# Shaping a nanobody against a Bdellovibrio YheU family protein

A phenylalanine on a helix, its large ring next in sequence to a tiny glycine, is the most distinctive residue of this site. The target is a YheU family protein from Bdellovibrio, possibly a single domain of it, and the binder is a nanobody of 120 residues. All structures and effects on binding described here are computed rather than measured, so they may be mistaken.

Target sequence: MASEKRIALTNFVEIPMTALSDSILSGFIESFVRHHYPSSSESILIQKAIEVRTEIQNKELLIYFDLSDDTVHLIRAAKAYKKAL

Starting nanobody: EVQLVESGGGLVQAGGSLRLSCAASGFTVRNDHMTWYRQAPGKEREWVAAIDDDNTINYADSVKGRFTISRDNSKNTVYLQMNSLKPEDTAVYYCNVLRLLSGGRFTAYWGQGTQVTVSS

Residues are numbered sequentially along each chain, not by an antibody scheme. Each design makes one replacement in the nanobody and is compared with the baseline, the best design so far. The first baseline is the starting nanobody, which cannot be placed on the target with confidence.

## 1. What does G104K do in CDR3?

Predicted affinity is about the same, and the baseline stays. The new Lys104 hydrogen-bonds to the target's Ser31, but through its backbone, which requires no lysine side chain. Without a reliable starting pose, there is no earlier contact to compare.

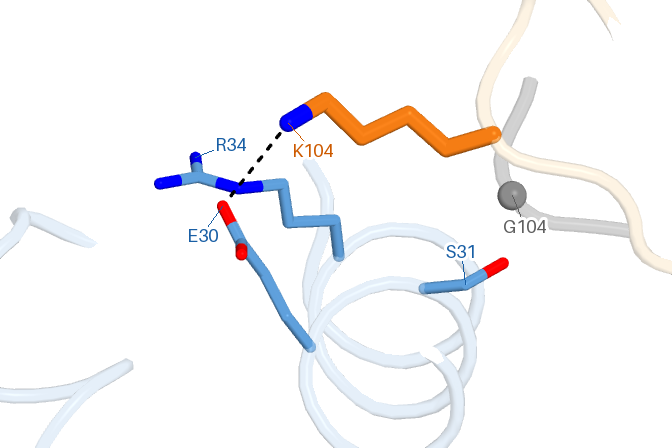
G104K near the target's Glu30, Ser31 and Arg34, with the old side chain gray, the new one orange and target residues blue. In every panel, a dashed line is a polar contact in that particular model; the text goes by what most predictions agree on, which may be fewer bonds.

## 2. What about R105Y, one position along?

This also leaves predicted affinity essentially unchanged, so Arg105 remains. The tyrosine only grazes the target's His35. An aromatic ring offers a broad surface for packing, but little of it is used here.

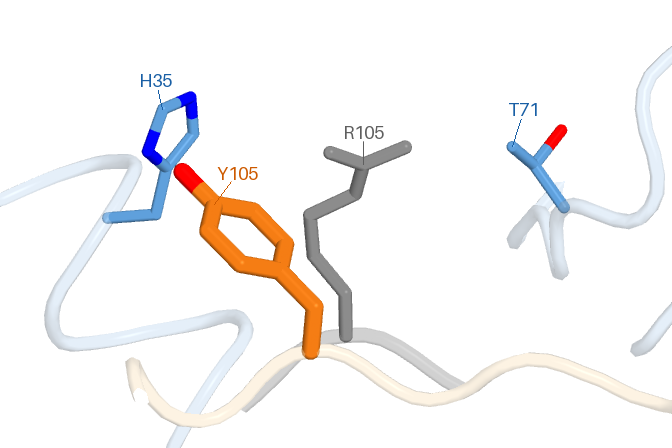
R105Y with the target's His35 and Thr71.

## 3. What follows from D53E in CDR2?

Predicted affinity is higher, and this design becomes the baseline. Asp53 had no dependable placement, whereas Glu53 hydrogen-bonds to the target's Ser21 and Ser23. Glutamate keeps the negative charge and adds a methylene group, so the extra reach probably brings its carboxylate to the serines.

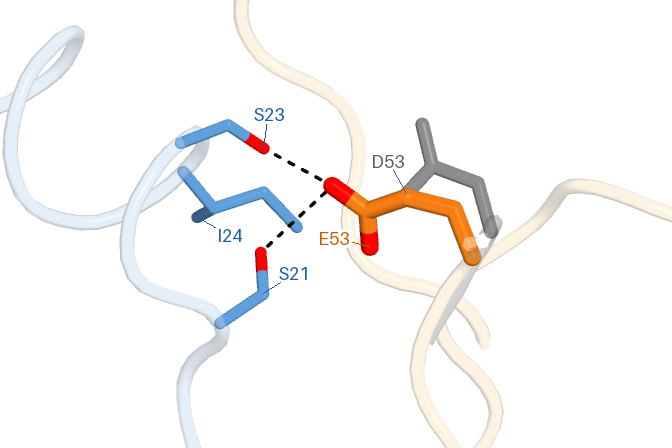
D53E with the target's Ser21, Ser23 and Ile24.

## 4. How does N58H fare in the same loop?

It gives a lower predicted affinity and is dropped. Asn58 only brushes the target's Thr18, yet with histidine the complex no longer has a trustworthy pose. The bulkier ring may fit poorly, though so faint an original contact does not explain the loss.

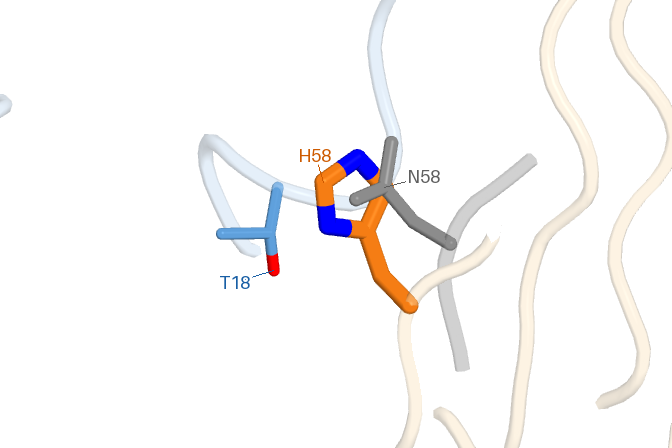
N58H beside the target's Thr18.

## 5. What happens with F106V in CDR3?

Predicted affinity holds about level, and Phe106 stays. Both side chains rest against the target's Ile24, Phe28 and Val72, and with valine the binder's Gly103 gains a backbone hydrogen bond to Ser31. On this baseline, a smaller hydrophobic group seems able to cover the same patch.

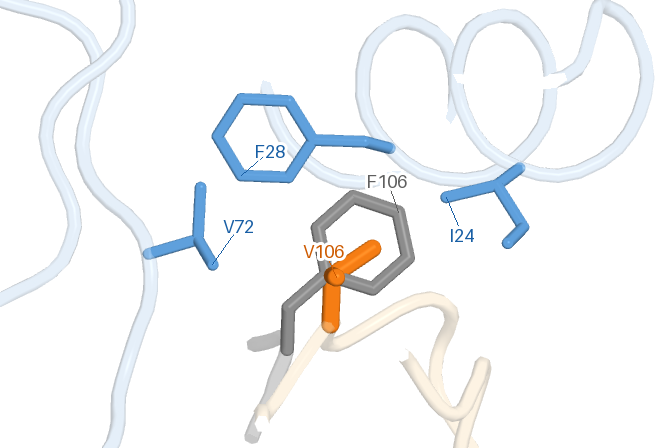
F106V among the target's Ile24, Phe28 and Val72.

## 6. What does D52F bring to CDR2?

The design has a higher predicted affinity and takes over as the baseline. Asp52 lay against the target's Ser21, while Phe52 extends over Ala19 and Leu20 too. A nonpolar ring plausibly suits these neighbors better than a carboxylate, which is costly to strip of water. Nearby, the binder's Glu53 gains contact with Ile24, and its Asn58 hydrogen-bonds to the backbone of Thr18.

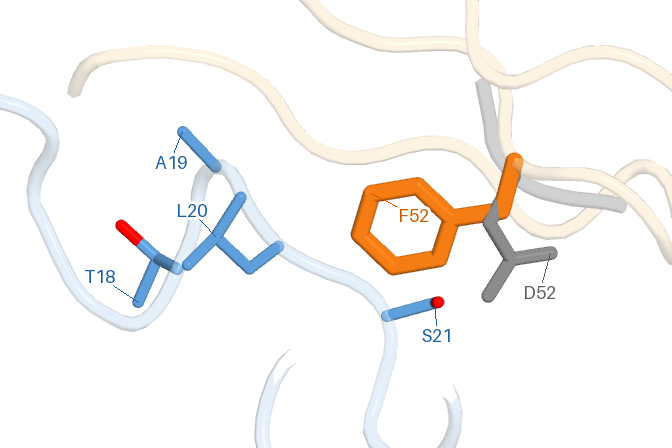
D52F with the target's Thr18, Ala19, Leu20 and Ser21.

## 7. How does CDR3 respond to A108L?

Predicted affinity is much higher, making this the new baseline. Alanine and leucine both touch the target's Phe65, but leucine has more nonpolar surface to lay against the ring.

The rest of the loop adjusts as well. The binder's Phe106 adds contacts with Ile15 and Leu20, and its Gly104 trades a hydrogen bond to Ser31 for a backbone-to-backbone bond with Phe28. The gain may therefore reflect better seating of the whole loop.

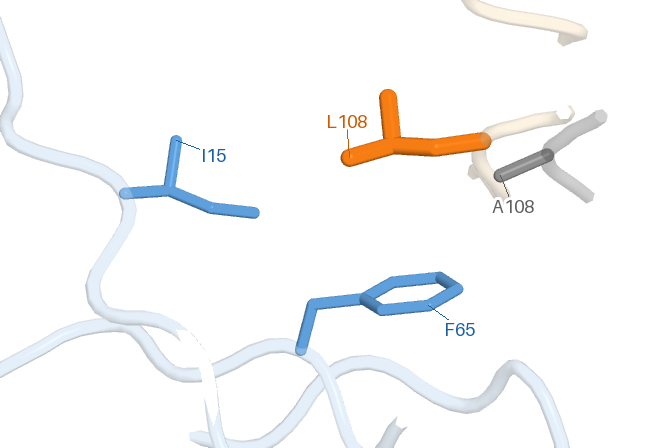
A108L with the target's Ile15 and Phe65.

## 8. What is the effect of L100P in CDR3?

There is no clear change in predicted affinity, and Leu100 is kept. Leucine sits against the target's Ile24, which proline scarcely reaches. This contact appears to contribute little, or proline's stiffer backbone may offset its loss.

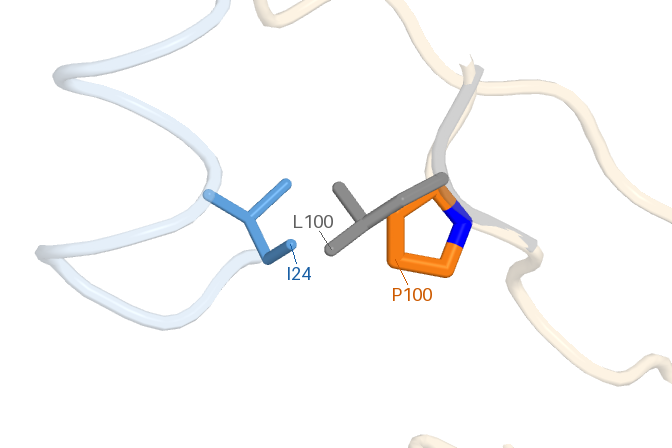
L100P beside the target's Ile24.

## 9. Where does F106L lead?

It leads to lower predicted affinity, so the baseline stands. Phe106 now spans the target's Ile15, Leu20, Ile24, Phe28 and Val72, and leucine retains only Phe28 and Val72. The binder's Gly104 also loses its bond to Phe28. New contacts from its Leu98 to Leu20, and from its Leu100 to Gly27 and Phe28, do not appear to compensate.

Valine was tolerated here before Phe106 had gained its wider reach, which suggests that the ring's value depends on how the loop sits.

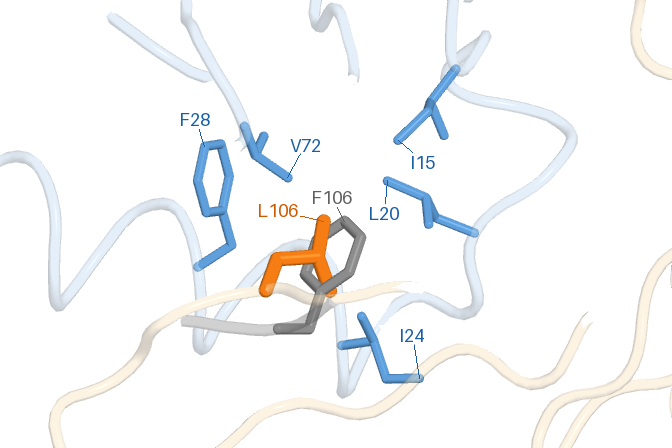
F106L among the target's Ile15, Leu20, Ile24, Phe28 and Val72.

## 10. What does H33R do in CDR1?

Predicted affinity is far lower, and the replacement is discarded. Like histidine, arginine hydrogen-bonds to the backbone of the target's Ala19 and lies against Leu20, so its own contacts do not account for the drop. The binder's Glu53, however, loses its bond to Ser21. The long, charged side chain may disturb this neighbor or be hard to accommodate beside a nonpolar surface.

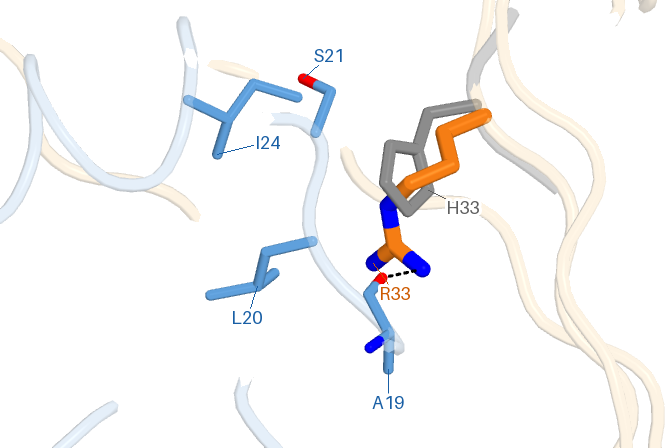
H33R with the target's Ala19, Leu20, Ser21 and Ile24.

## 11. How does F52L compare?

The two designs are similar in predicted affinity, and Phe52 remains. Leucine gives up the target's Ala19 but still touches Leu20 and Ser21. The earlier gain over aspartate thus seems to come from nonpolar bulk, with no particular need for a ring.

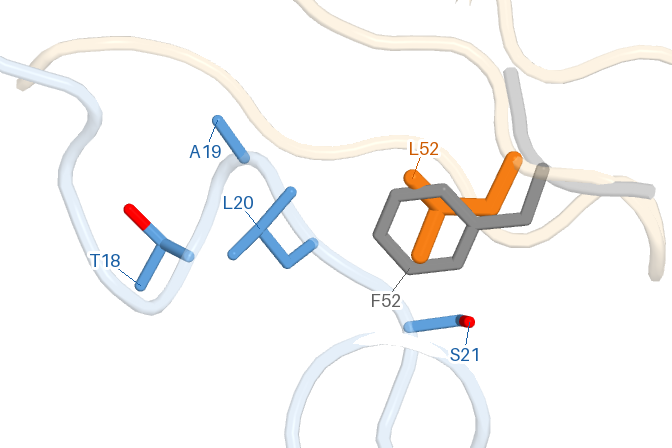
F52L with the target's Thr18, Ala19, Leu20 and Ser21.

## 12. What comes of L108E?

A much lower predicted affinity results, and Leu108 stays. Glutamate still touches the target's Phe65, but it also meets Asp70, bringing negative charges close together. Repulsion and the cost of burying a carboxylate are likely causes.

The binder also loses the bonds from Gly103 to Ser31 and from Gly104 to Phe28, along with Phe106's contact with Ile15. It gains packing from Ala50 to Ala19, Leu98 to Phe65 and Phe106 to Gly27, apparently too little to make up the difference.

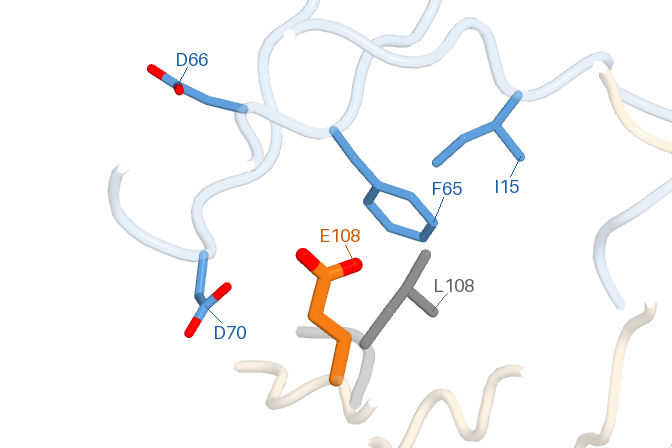
L108E with the target's Ile15, Phe65, Asp66 and Asp70.

## 13. And F106D?

Predicted affinity is far lower than for the baseline, which is retained. Aspartate touches only the target's Phe28 and Val72, as leucine did, but fares worse, probably because it puts a charge on a hydrophobic patch. The binder's Gly103 and Gly104 lose their backbone bonds, and its framework Glu44 leaves Lys82, although Trp110 gains contact with Val13.

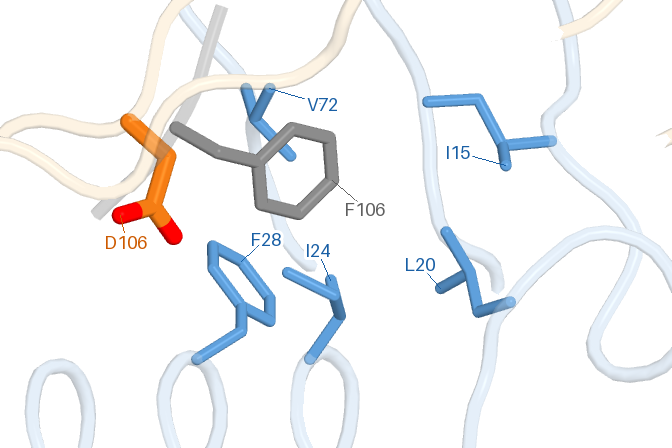
F106D among the target's Ile15, Leu20, Ile24, Phe28 and Val72.

## 14. What does T107S change in CDR3?

The design comes out lower in predicted affinity and is set aside. Thr107 hydrogen-bonds to the backbone of the target's Asp70, while serine makes no lasting contact. Both carry a hydroxyl, so threonine's extra methyl group may help hold the residue in a bonding position.

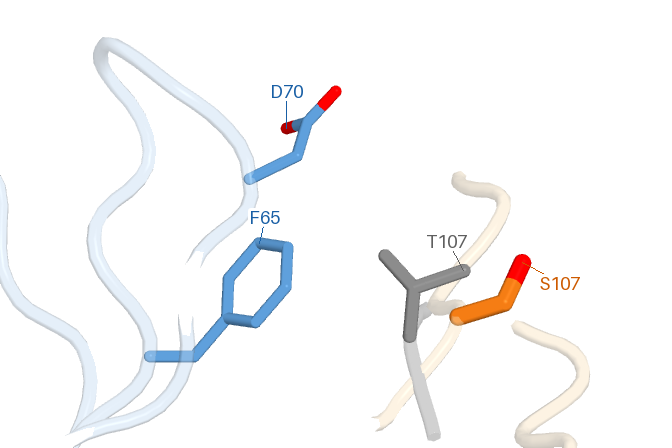
T107S with the target's Phe65 and Asp70.

## 15. What happens with H33L?

Predicted affinity stays much as it was, and so does the baseline. Leucine gives up histidine's hydrogen bond to the target's Ala19, keeps the contact with Leu20 and adds Ile24. Extra packing may balance the lost bond. Since arginine kept that bond and fared far worse, moderate size and lack of a fixed charge seem to matter more.

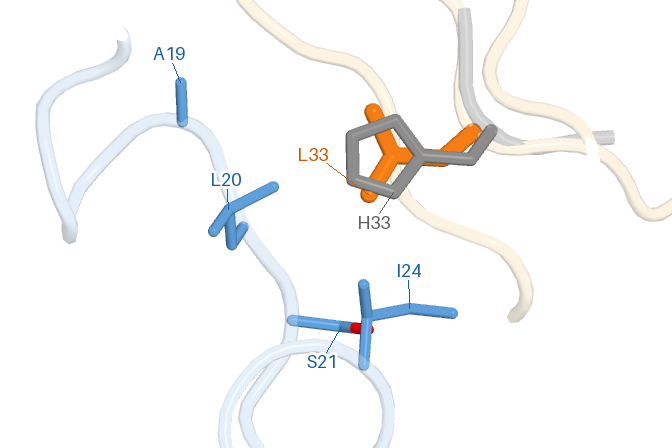
H33L with the target's Ala19, Leu20, Ser21 and Ile24.

## 16. How does L108W turn out?

Its predicted affinity is much lower, and leucine is kept. Tryptophan reaches beyond the target's Phe65 to Ile15, Leu20 and Val72, all of which the binder's Phe106 touches in the baseline. Phe106 loses Ile15, Gly103 loses its bond to Ser31, and Gly104 switches from Phe28 to Ser31. The large ring probably crowds its neighbor and unseats the loop, so touching more of the target need not mean a better fit.

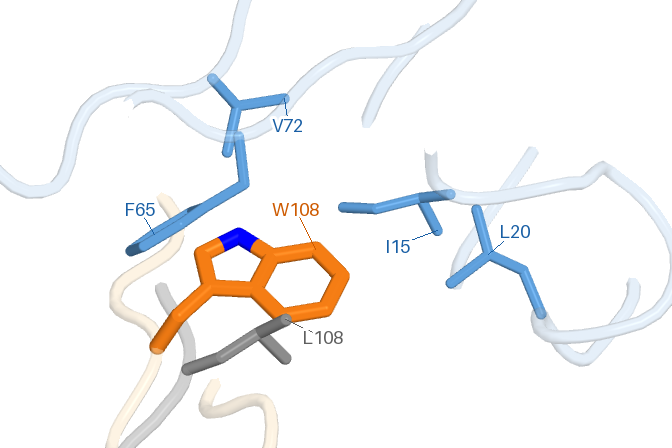
L108W among the target's Ile15, Leu20, Phe65 and Val72.

## 17. What does T35D do in CDR1?

It makes little difference to predicted affinity, and Thr35 remains. Threonine and aspartate each make only glancing contact with the target's Ala19. The new charge is presumably tolerated because the position is so lightly engaged.

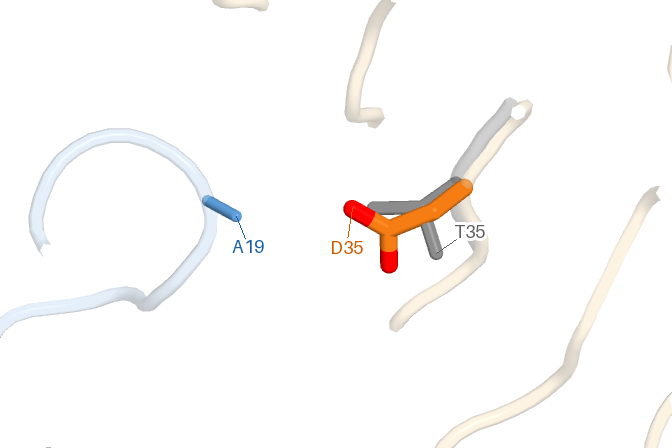
T35D beside the target's Ala19.

## 18. What about R105Q in CDR3?

Predicted affinity is effectively the same, leaving the baseline in place. Both arginine and glutamine merely skim the target's Ser31, and the binder's His33 loses contact with Leu20 at no evident cost. Together with the tyrosine result, this suggests that the side chain at position 105 matters little.

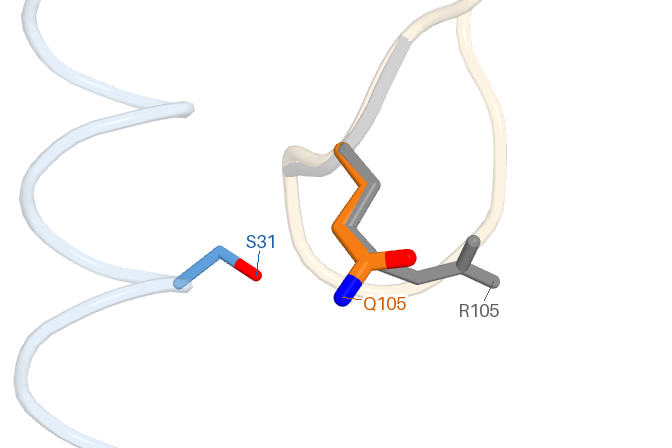
R105Q beside the target's Ser31.

## What this target wants from a binder

The best design carries D52F, D53E and A108L. Its predicted affinity is much higher than that of the starting nanobody, and its interface is modelled with confidence.

Final nanobody: EVQLVESGGGLVQAGGSLRLSCAASGFTVRNDHMTWYRQAPGKEREWVAAIFEDNTINYADSVKGRFTISRDNSKNTVYLQMNSLKPEDTAVYYCNVLRLLSGGRFTLYWGQGTQVTVSS

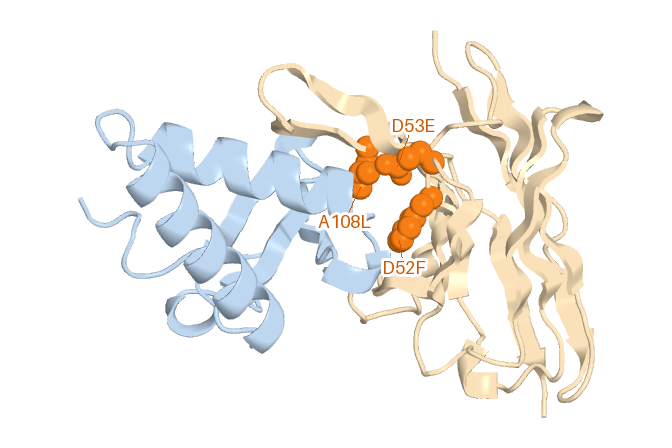
The whole final complex, with the target pale blue, the binder pale orange and the side chains that differ from the start as orange spheres.

The predictions favor a hydrophobic center supplied by CDR3. Phenylalanine at binder position 106 covers the target's Ile15, Leu20, Ile24, Phe28 and Val72, while a medium-sized leucine at 108 meets Phe65. Threonine is preferred to serine at 107 for the bond to Asp70's backbone, and backbone bonds from Gly103 and Gly104 accompany the favored loop position.

Around the target's Ala19 to Ser21, the predictions favor phenylalanine or leucine at binder position 52, glutamate at 53, asparagine over histidine at 58, and histidine or leucine at 33. Framework residues Tyr37, Glu44, Arg45, Trp47 and Trp110 also touch the target, but their importance is untested. Positions 35, 100 and 105 tolerate the replacements tried.

The changes to avoid, by these predictions, are a negative charge at 106 or 108, arginine at 33, tryptophan at 108, and shrinking Phe106 once Leu108 is in place.